Client: The target is a serine aminopeptidase S33 domain-containing protein.

Target sequence: MATIATEETEIVLKDGHKLFAKEWKTPEAPVASVVFLHGFSDHCGAYYDLFPDLATQGINIYAFDQRGWGKSSLEKKHWGLTGGTADVLADLDEIITARLAWSESQPTRPPVFLVGHSAGGALTLTYAYSGSLRSTLAGFAAFSPFIALSPAEKPNSIVLMVGRLASRVMPNFQMLNKLDPNNVSRDPAVCKTFAEDKLCHDTGTLAGLSGMLERGARLLEAEYVKKFDKKKPVIVLHGNADKVTDFNASKQFFALLEAEDKEFKEYDGWYHKLHADLPENRKEFSGNIADWLLKRTDTIKKAEVPTANL

Starting binder sequence: MSEEIASAVRELLKKVEENKDRFEPPNGEEVYAYISRKVDEMIAELEAQGSDDPETKLELAILRELKAELEAEA

Co-folded model of the target and the binder:
């Protein structure tokens, strides 16, 4: 059995901050590539078989631990120090720039997609309408995106304003925002692994938490969703029993989205971590993402062939 | 409105107390002294703008309540 080769590297951002990055390499020259965005209290090493499954099908995976998370921020005082939305998008600009250069250096020049989970899913969708390099990306896939909290847990407007003002007063103030591990997957082993993972520290800063909430809220505002490039493919995948991020908010976003190529995949009875559902189900999820990516790759490659020789 | 603001501010300060060891204010300031100084700055800024819109009024009401709660702890 051939094992997918991986490479761990370090990204040095313009401000000197260092990020942990990991690449899952394809057995042959890549036909497509992904820049991957993890969610809150997560890291790129916690995606189970998703990345090897995609790499086996010719899809290079470049993932990194975002500022404030995982191996990019090992000291507790740095936990959750993501900055605000502008800072997070600027970090992505640097990483996407490097990955576009990497793609150009490959004989196949694989298209570059942005794919994200949870808060990383909402960030993927935010980049799709506001990111500086959005026009250079081949498409956007978000699974279990953090667009909204459930209605029963939504704070009233005064509490939201207190939080916004607090984030202006003490933007770097760290708060433990404990996630219930039993809500992340139907597989108890996944829940136990998440609960015991010291890199999943559940600690955000007020600025980081405020930015995360803001990015999700804007995805439900028609004036912002209209900014999506209609020619860029978008897929949203969500479990309808997700207890962490609101499945219905993803459907509301999808209804607002005017993309010419848009898909919604509903996973009946699945929880938050589609990539880490019951073991027998994981290939279904990875297969669906792979199929979506490869189909768009084929479309792009066909458009590059001159018709005069046909 | 005033009761909702006081309740939200008290809840914020409770979370600050529970998590203060996870926050290092600049220059080694004590956490509540830092918060008090930043609140004073924000109140002064908003008052200098002189806006009378509902959002600014709500912001000032929240900041003044936060200031009052901090002073009650002194």
């Amino acid at each position: 059995m051939a094992t997918i080769a991986t490479e761990e590297t370090e990204i040095v951002l313009k401000d000197g901050h260092k990020l942990f990055a990991k690449e899952w390499k394809t057995p042959e020259a890549p036909v497509a590539s992904v820049v991957f965005l993890h969610g809150f209290s997560d890291h790129c090493g916690a995606y189970y078989d998703l990345f090897p499954d995609l790499a086996t099908q010719g899809i290079n995976i470049y993932a990194f631990d975002q500022r404030g998370w995982g191996k990019s921020s090992l000291e507790k005082k740095h936990w959750g120090l993501t900055g605000g939305t502008a800072d997070v998008l600027a970090d992505l600009d640097e990483i996407i720039t490097a990955r576009l250069a990497w793609s150009e250096s490959q004989p196949t020049r694989p298209p570059v997609f942005l794919v994200g989970h949870s808060a990383g899913g909402a960030l993927t969708l935010t980049y799709a309408y506001s990111g500086s390099l959005r026009s250079t990306l081949a498409g956007f896939a978000a699974f279990s995106p953090f667009i909204a909290l459930s209605p029963a847990e939504k704070p009233n407007s005064i509490v939201l304003m207190v939080g916004r003002l607090a984030s202006r007063v003490m933007p770097n103030f760290q708060m433990l925002n404990k996630l219930d591990p039993n809500n992340v997957s139907r597989d108890p082993a996944v829940c136990k692994t998440f609960a015991e993972d010291k890199l999943c520290h559940d600690t955000g800063t007020l600025a980081g938490l405020s930015g995360m909430l803001e990015r999700g809220a804007r995805l439900l505002e028609a004036e912002y969703v209209k900014k999506f490039d209609k020619k860029k493919p978008v897929i949203v995948l969500h479990g309808n029993a997700d207890k962490v991020t609101d499945f219905n908010a993803s459907k509301q976003f999808f209804a607002l989205l005017e993309a010419e190529d848009k898909e919604f995949k509903e996973y009946d009875g699945w929880y938050h971590k589609l990539h880490a559902d019951l073991p027998e189900n994981r290939k279904e999820f990875s297969g669906n993402i792979a199929d979506w990516l490869l189909k768009r790759t084929d479309t792009i490659k066909k458009a590059e062939v001159p018709t005069a020789n046909l | 409105m005033s009761e909702e603001i006081a309740s939200a501010v008290r809840e914020l300060l409770k979370k600050v107390e529970e998590n203060k060891d996870r926050f290092e204010p600049p220059n080694g300031e004590e956490v509540y002294a830092y918060i008090s100084r930043k609140v004073d700055e924000m109140i002064a800024e908003l008052e200098a703008q002189g806006s009378d819109d509902p959002e600014t009024k709500l912001e000032l009401a929240i900041l003044r309540e936060l200031k009052a709660e901090l002073e009650a702890e002194a």

Consultant: All structures and binding effects here are computational predictions, not experimental measurements.

Client: Would the binder's Val16Ile variant be a stronger or a weaker candidate?

Consultant: Neither; it is predicted to be about equivalent. In helix 1, either side chain rests against the target's Met170 and Phe173, so the extra carbon reaches no new partner. Elsewhere, binder Ile35 picks up target Val169, while binder Arg22 loses its hydrogen bond to target Thr203. The starting design remains the parent sequence.

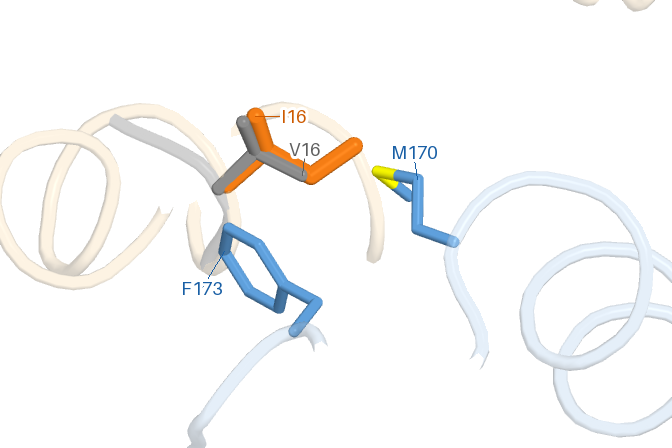
Val16Ile beside target Met170 and Phe173, with the old side chain gray, the new one orange and target residues blue. These views use one predicted model apiece and draw its polar contacts as dashes; the text follows the consensus of the predictions, so the two can differ.

Client: Characterise the binding outcome of Ile35Phe/Lys38Val.

Consultant: Predicted binding is severely impaired, and the pair is dropped. In helix 2, Phe35 keeps isoleucine's contact with target Met170 and adds Val169, which Val38 meets just as lysine does. These contacts don't explain the loss. The ring may crowd the interface, or valine may suit the helix poorly, but neither mutation is tested alone.

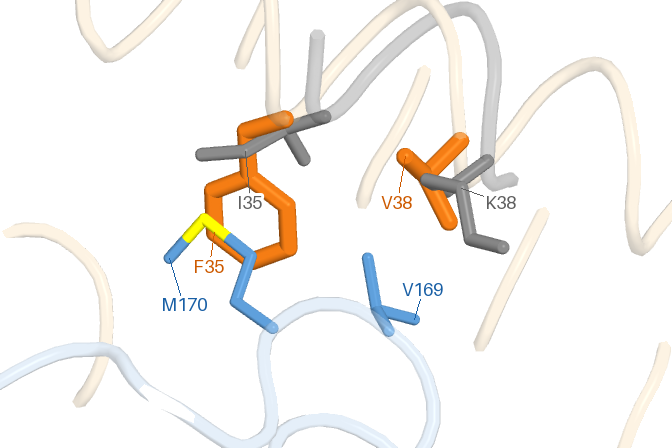
Ile35Phe/Lys38Val with target Val169 and Met170.

Client: Does Glu4Leu/Arg22Lys improve affinity?

Consultant: No, predicted affinity is about steady, so the parent sequence stays. Early in helix 1, leucine lies against target Ile158 as glutamate does. At the far end, Arg22 contacts target Gln174 and hydrogen-bonds to Thr203, whereas lysine only grazes Gln174. Binder Glu59 also loses its salt bridge to target Arg168. Those polar links may be dispensable, or offset by changes such as binder Ile35 reaching target Val169.

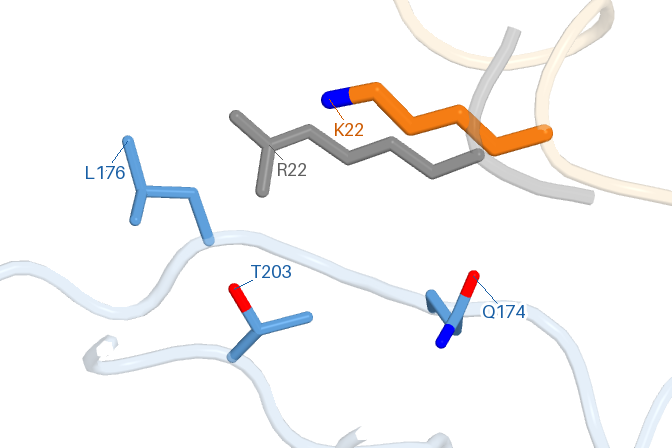
Arg22Lys with target Gln174, Leu176 and Thr203.

Client: How would Tyr34Trp change engagement with the target?

Consultant: It leaves modelled engagement essentially unchanged and is not kept. This helix 2 tyrosine hydrogen-bonds to the backbone of target Val169; tryptophan instead leans on Met170. Binder Ile5 and Lys38 lose touch with target Ile158 and Val169, respectively. The new nonpolar contact may roughly balance the losses.

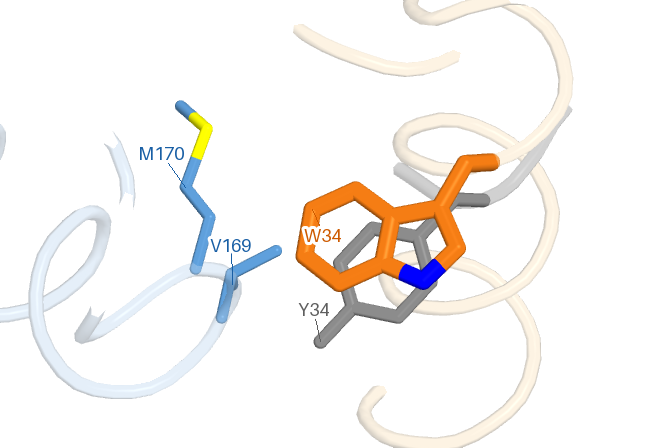
Tyr34Trp with target Val169 and Met170.

Client: Would Leu12Ile/Phe23Met bind more strongly or more weakly?

Consultant: Far more weakly, the predictions say, so both are discarded. Leu12 in helix 1 spans target Val162 and Ala166, but isoleucine reaches only Val162. In the following loop, Met23 retains phenylalanine's contacts with target Met170 and Phe173. Binder Ile5 also leaves target Ile158. Branching nearer the backbone may spoil the fit at 12, or flexible methionine may be a poor substitute for a flat ring.

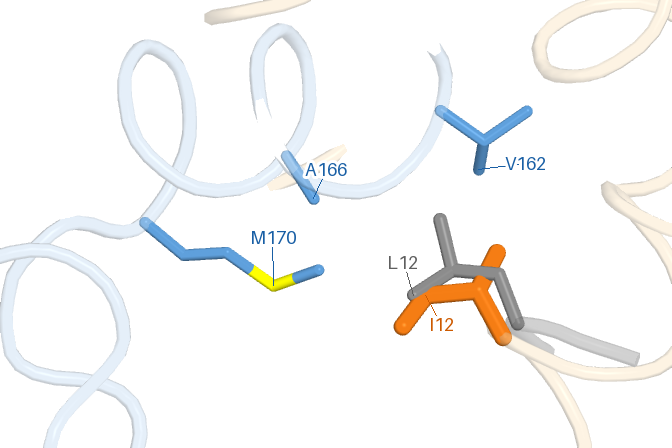
Leu12Ile with target Val162, Ala166 and Met170.

Client: What is the binding outcome of Ile5Trp/Leu12Phe?

Consultant: Computed binding is greatly impaired, and the parent sequence stands. Trp5 still meets target Ile158, and Phe12 adds target Leu206 to Val162 and Ala166. However, binder Met1 comes away from target Ile158, and binder Glu55 and Glu59 from target Met161. One or both larger rings may prop the surfaces apart.

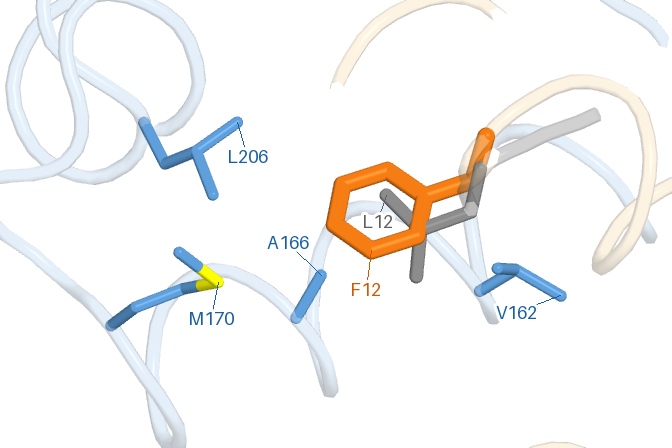
Leu12Phe with target Val162, Ala166, Met170 and Leu206.

Client: Tell me whether Arg22Tyr improves affinity.

Consultant: No, affinity is expected to stay level, and tyrosine is not adopted. It trades arginine's contacts with target Gln174 and Thr203 for target Lys76. This again suggests that the hydrogen bond to Thr203 is replaceable.

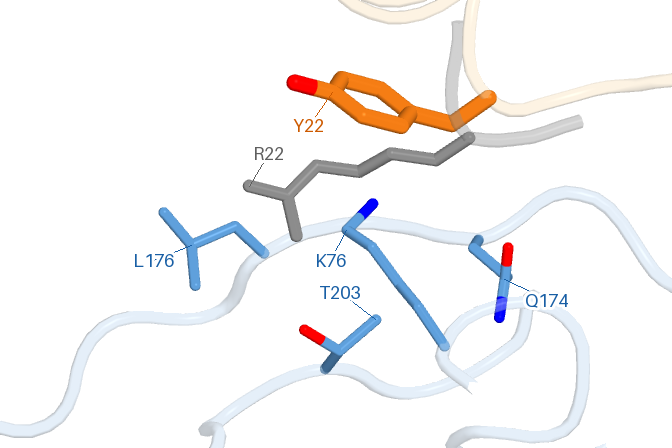
Arg22Tyr with target Lys76, Gln174, Leu176 and Thr203.

Client: How would Met42Leu affect engagement?

Consultant: It strengthens predicted engagement and enters the parent sequence. Methionine in helix 2 touches target Arg168 and Val169. Leucine keeps only Arg168, while binder Val39 now meets target Val169. Leucine is less flexible and well suited to helices, so it may seat this helix more snugly.

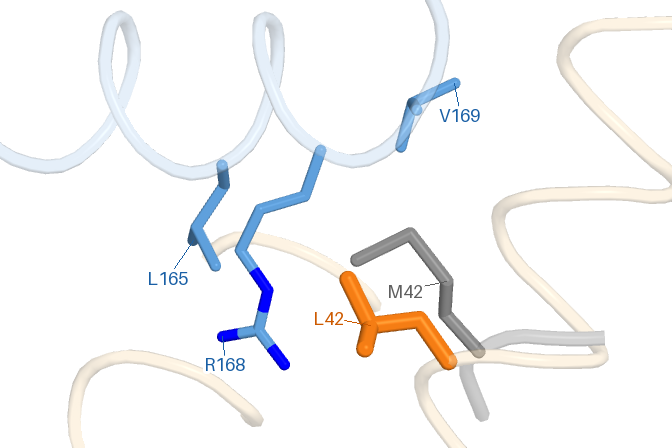
Met42Leu with target Leu165, Arg168 and Val169.

Client: Would Lys38Arg/Leu63Met make a stronger or a weaker candidate?

Consultant: Stronger, by prediction, and both mutations carry forward. Arg38 preserves lysine's contact with target Val169 and adds hydrogen bonds to the backbone of Arg168 and Val169. Its guanidinium group plausibly suits the free carbonyls where that target helix ends. In helix 3, Met63 touches target Leu165 as leucine does, and elsewhere binder Tyr34 gains target Met170. The hydrogen bonds are an attractive explanation, but methionine's share is unknown.

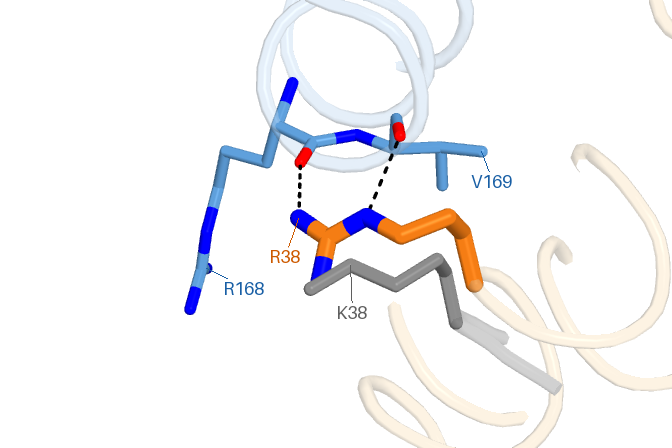
Lys38Arg with target Arg168 and Val169.

Client: Characterise binding with Asn19Ile/Leu42Met.

Consultant: Modelled binding is sharply impaired, so neither is retained. In the parent sequence, Asn19 of helix 1 lies against target Phe173 and Met175 and hydrogen-bonds to the Leu176 backbone. Isoleucine touches Phe173 and Gln174, and its side chain cannot form that bond. Met42 regains target Val169 but undoes a favorable mutation. That reversal probably costs something, and losing asparagine's polar anchor may add to it.

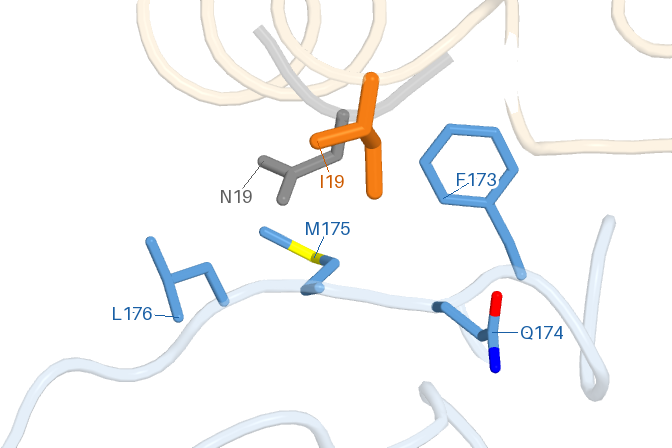
Asn19Ile with target Phe173, Gln174, Met175 and Leu176.

Client: Does Val16Ile improve affinity in the current parent sequence?

Consultant: No, computed affinity again holds about steady, and valine stays. Both residues meet target Met170 and Phe173, although with isoleucine, binder Tyr34 loses target Met170. The site seems to tolerate the extra bulk without rewarding it.

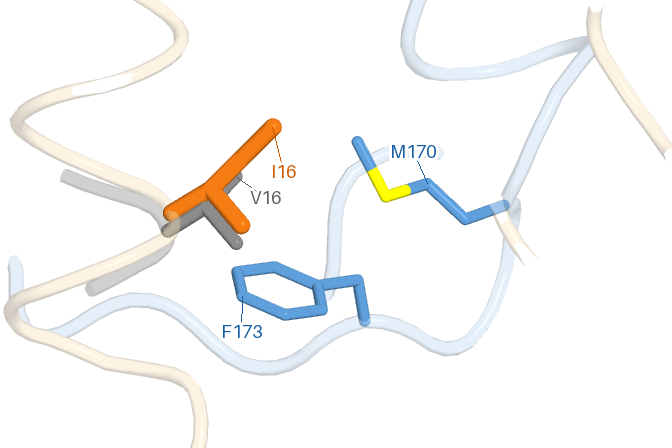
Val16Ile with target Met170 and Phe173.

Client: How would Tyr34Gln/Glu55Asp change engagement?

Consultant: It is predicted to weaken engagement and is set aside. Tyr34 contacts target Met170, and Glu55 in helix 3 contacts target Met161; neither smaller replacement holds a lasting contact. Binder Phe23 shifts from target Asn172 and Phe173 to Gln174 and Thr203, binder Val31 picks up target Phe173, and binder Leu58 leaves target Ile158. Poorer coverage of the methionines may be responsible, though the rearrangement could matter too.

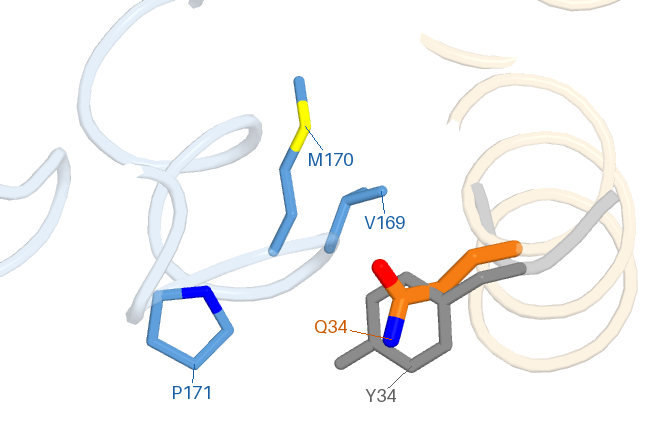
Tyr34Gln with target Val169, Met170 and Pro171.

Client: Is Lys15Arg/Arg22Met a stronger or a weaker candidate?

Consultant: Stronger, according to the predictions, and both join the parent sequence. In helix 1, Arg15 keeps lysine's contact with target Met175 and adds hydrogen bonds to Asn177 and the Leu176 backbone. Arg22 by now only brushes target Gln174, Leu176 and Thr203, whereas methionine settles against Gln174 and Thr203. The gain could come from the new bonds, the closer fit or both.

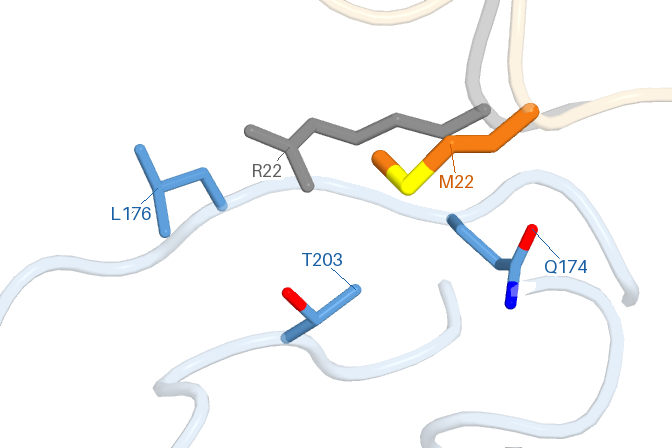
Arg22Met with target Gln174, Leu176 and Thr203.

Client: What is the binding outcome of Leu42Val?

Consultant: Expected binding is about unchanged, so leucine stays. Valine keeps target Arg168 and adds Val169. Binder Glu55 gains a salt bridge to target Arg164 and binder Met63 reaches target Val169, but binder Arg15 loses its bond to target Asn177. Either compact, branched side chain seems to serve here.

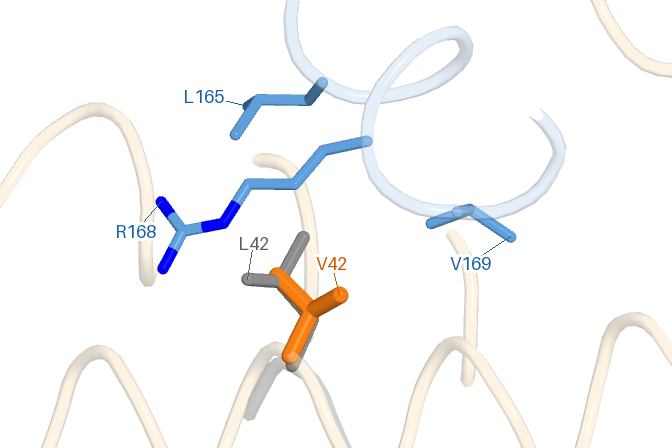
Leu42Val with target Leu165, Arg168 and Val169.

Client: Which design is best overall?

Consultant: The one carrying Lys15Arg/Arg22Met/Lys38Arg/Met42Leu/Leu63Met. It is predicted to bind far better than the starting design, with a confidently modelled interface.

Final sequence: MSEEIASAVRELLKRVEENKDMFEPPNGEEVYAYISRRVDELIAELEAQGSDDPETKLELAIMRELKAELEAEA

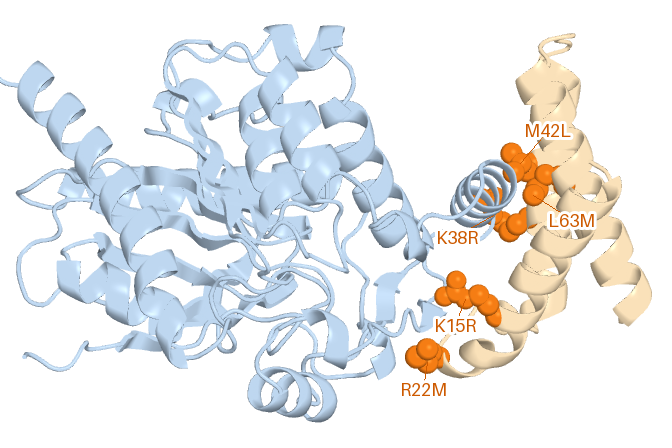
The whole final complex, with the target pale blue, the binder pale orange and side chains that differ from the start as orange spheres.

Client: What does this target want from a binder?

Consultant: The predictions favor closely fitted nonpolar side chains, bordered by hydrogen bonds to the target's backbone. Binder Ala8, Leu12, Ile62 and Met63 cover the target helix around Val162 and Leu165, while binder Val16, Phe23, Tyr34 and Ile35 cover target Met170 and Phe173. For the hydrogen bonds, the favored binder residues are Arg15 and Asn19 near target Leu176, and Arg38 at the end of the target helix. The arginines' gains come paired with Met22 and Met63, respectively.

Binder position 42 favors leucine over methionine, with valine comparable to leucine. Position 16 accepts valine or isoleucine, 34 accepts tyrosine or tryptophan, and 22 tolerates varied chemistry.

The predictions disfavor candidates that add aromatic bulk at 5, 12 or 35, replace Leu12 and Phe23, remove the polar groups at 19 or 38, or shrink 34 and 55, although each warning rests on paired mutations. Touching more of the target is not enough by itself; shape and well-placed hydrogen bonds appear to matter more.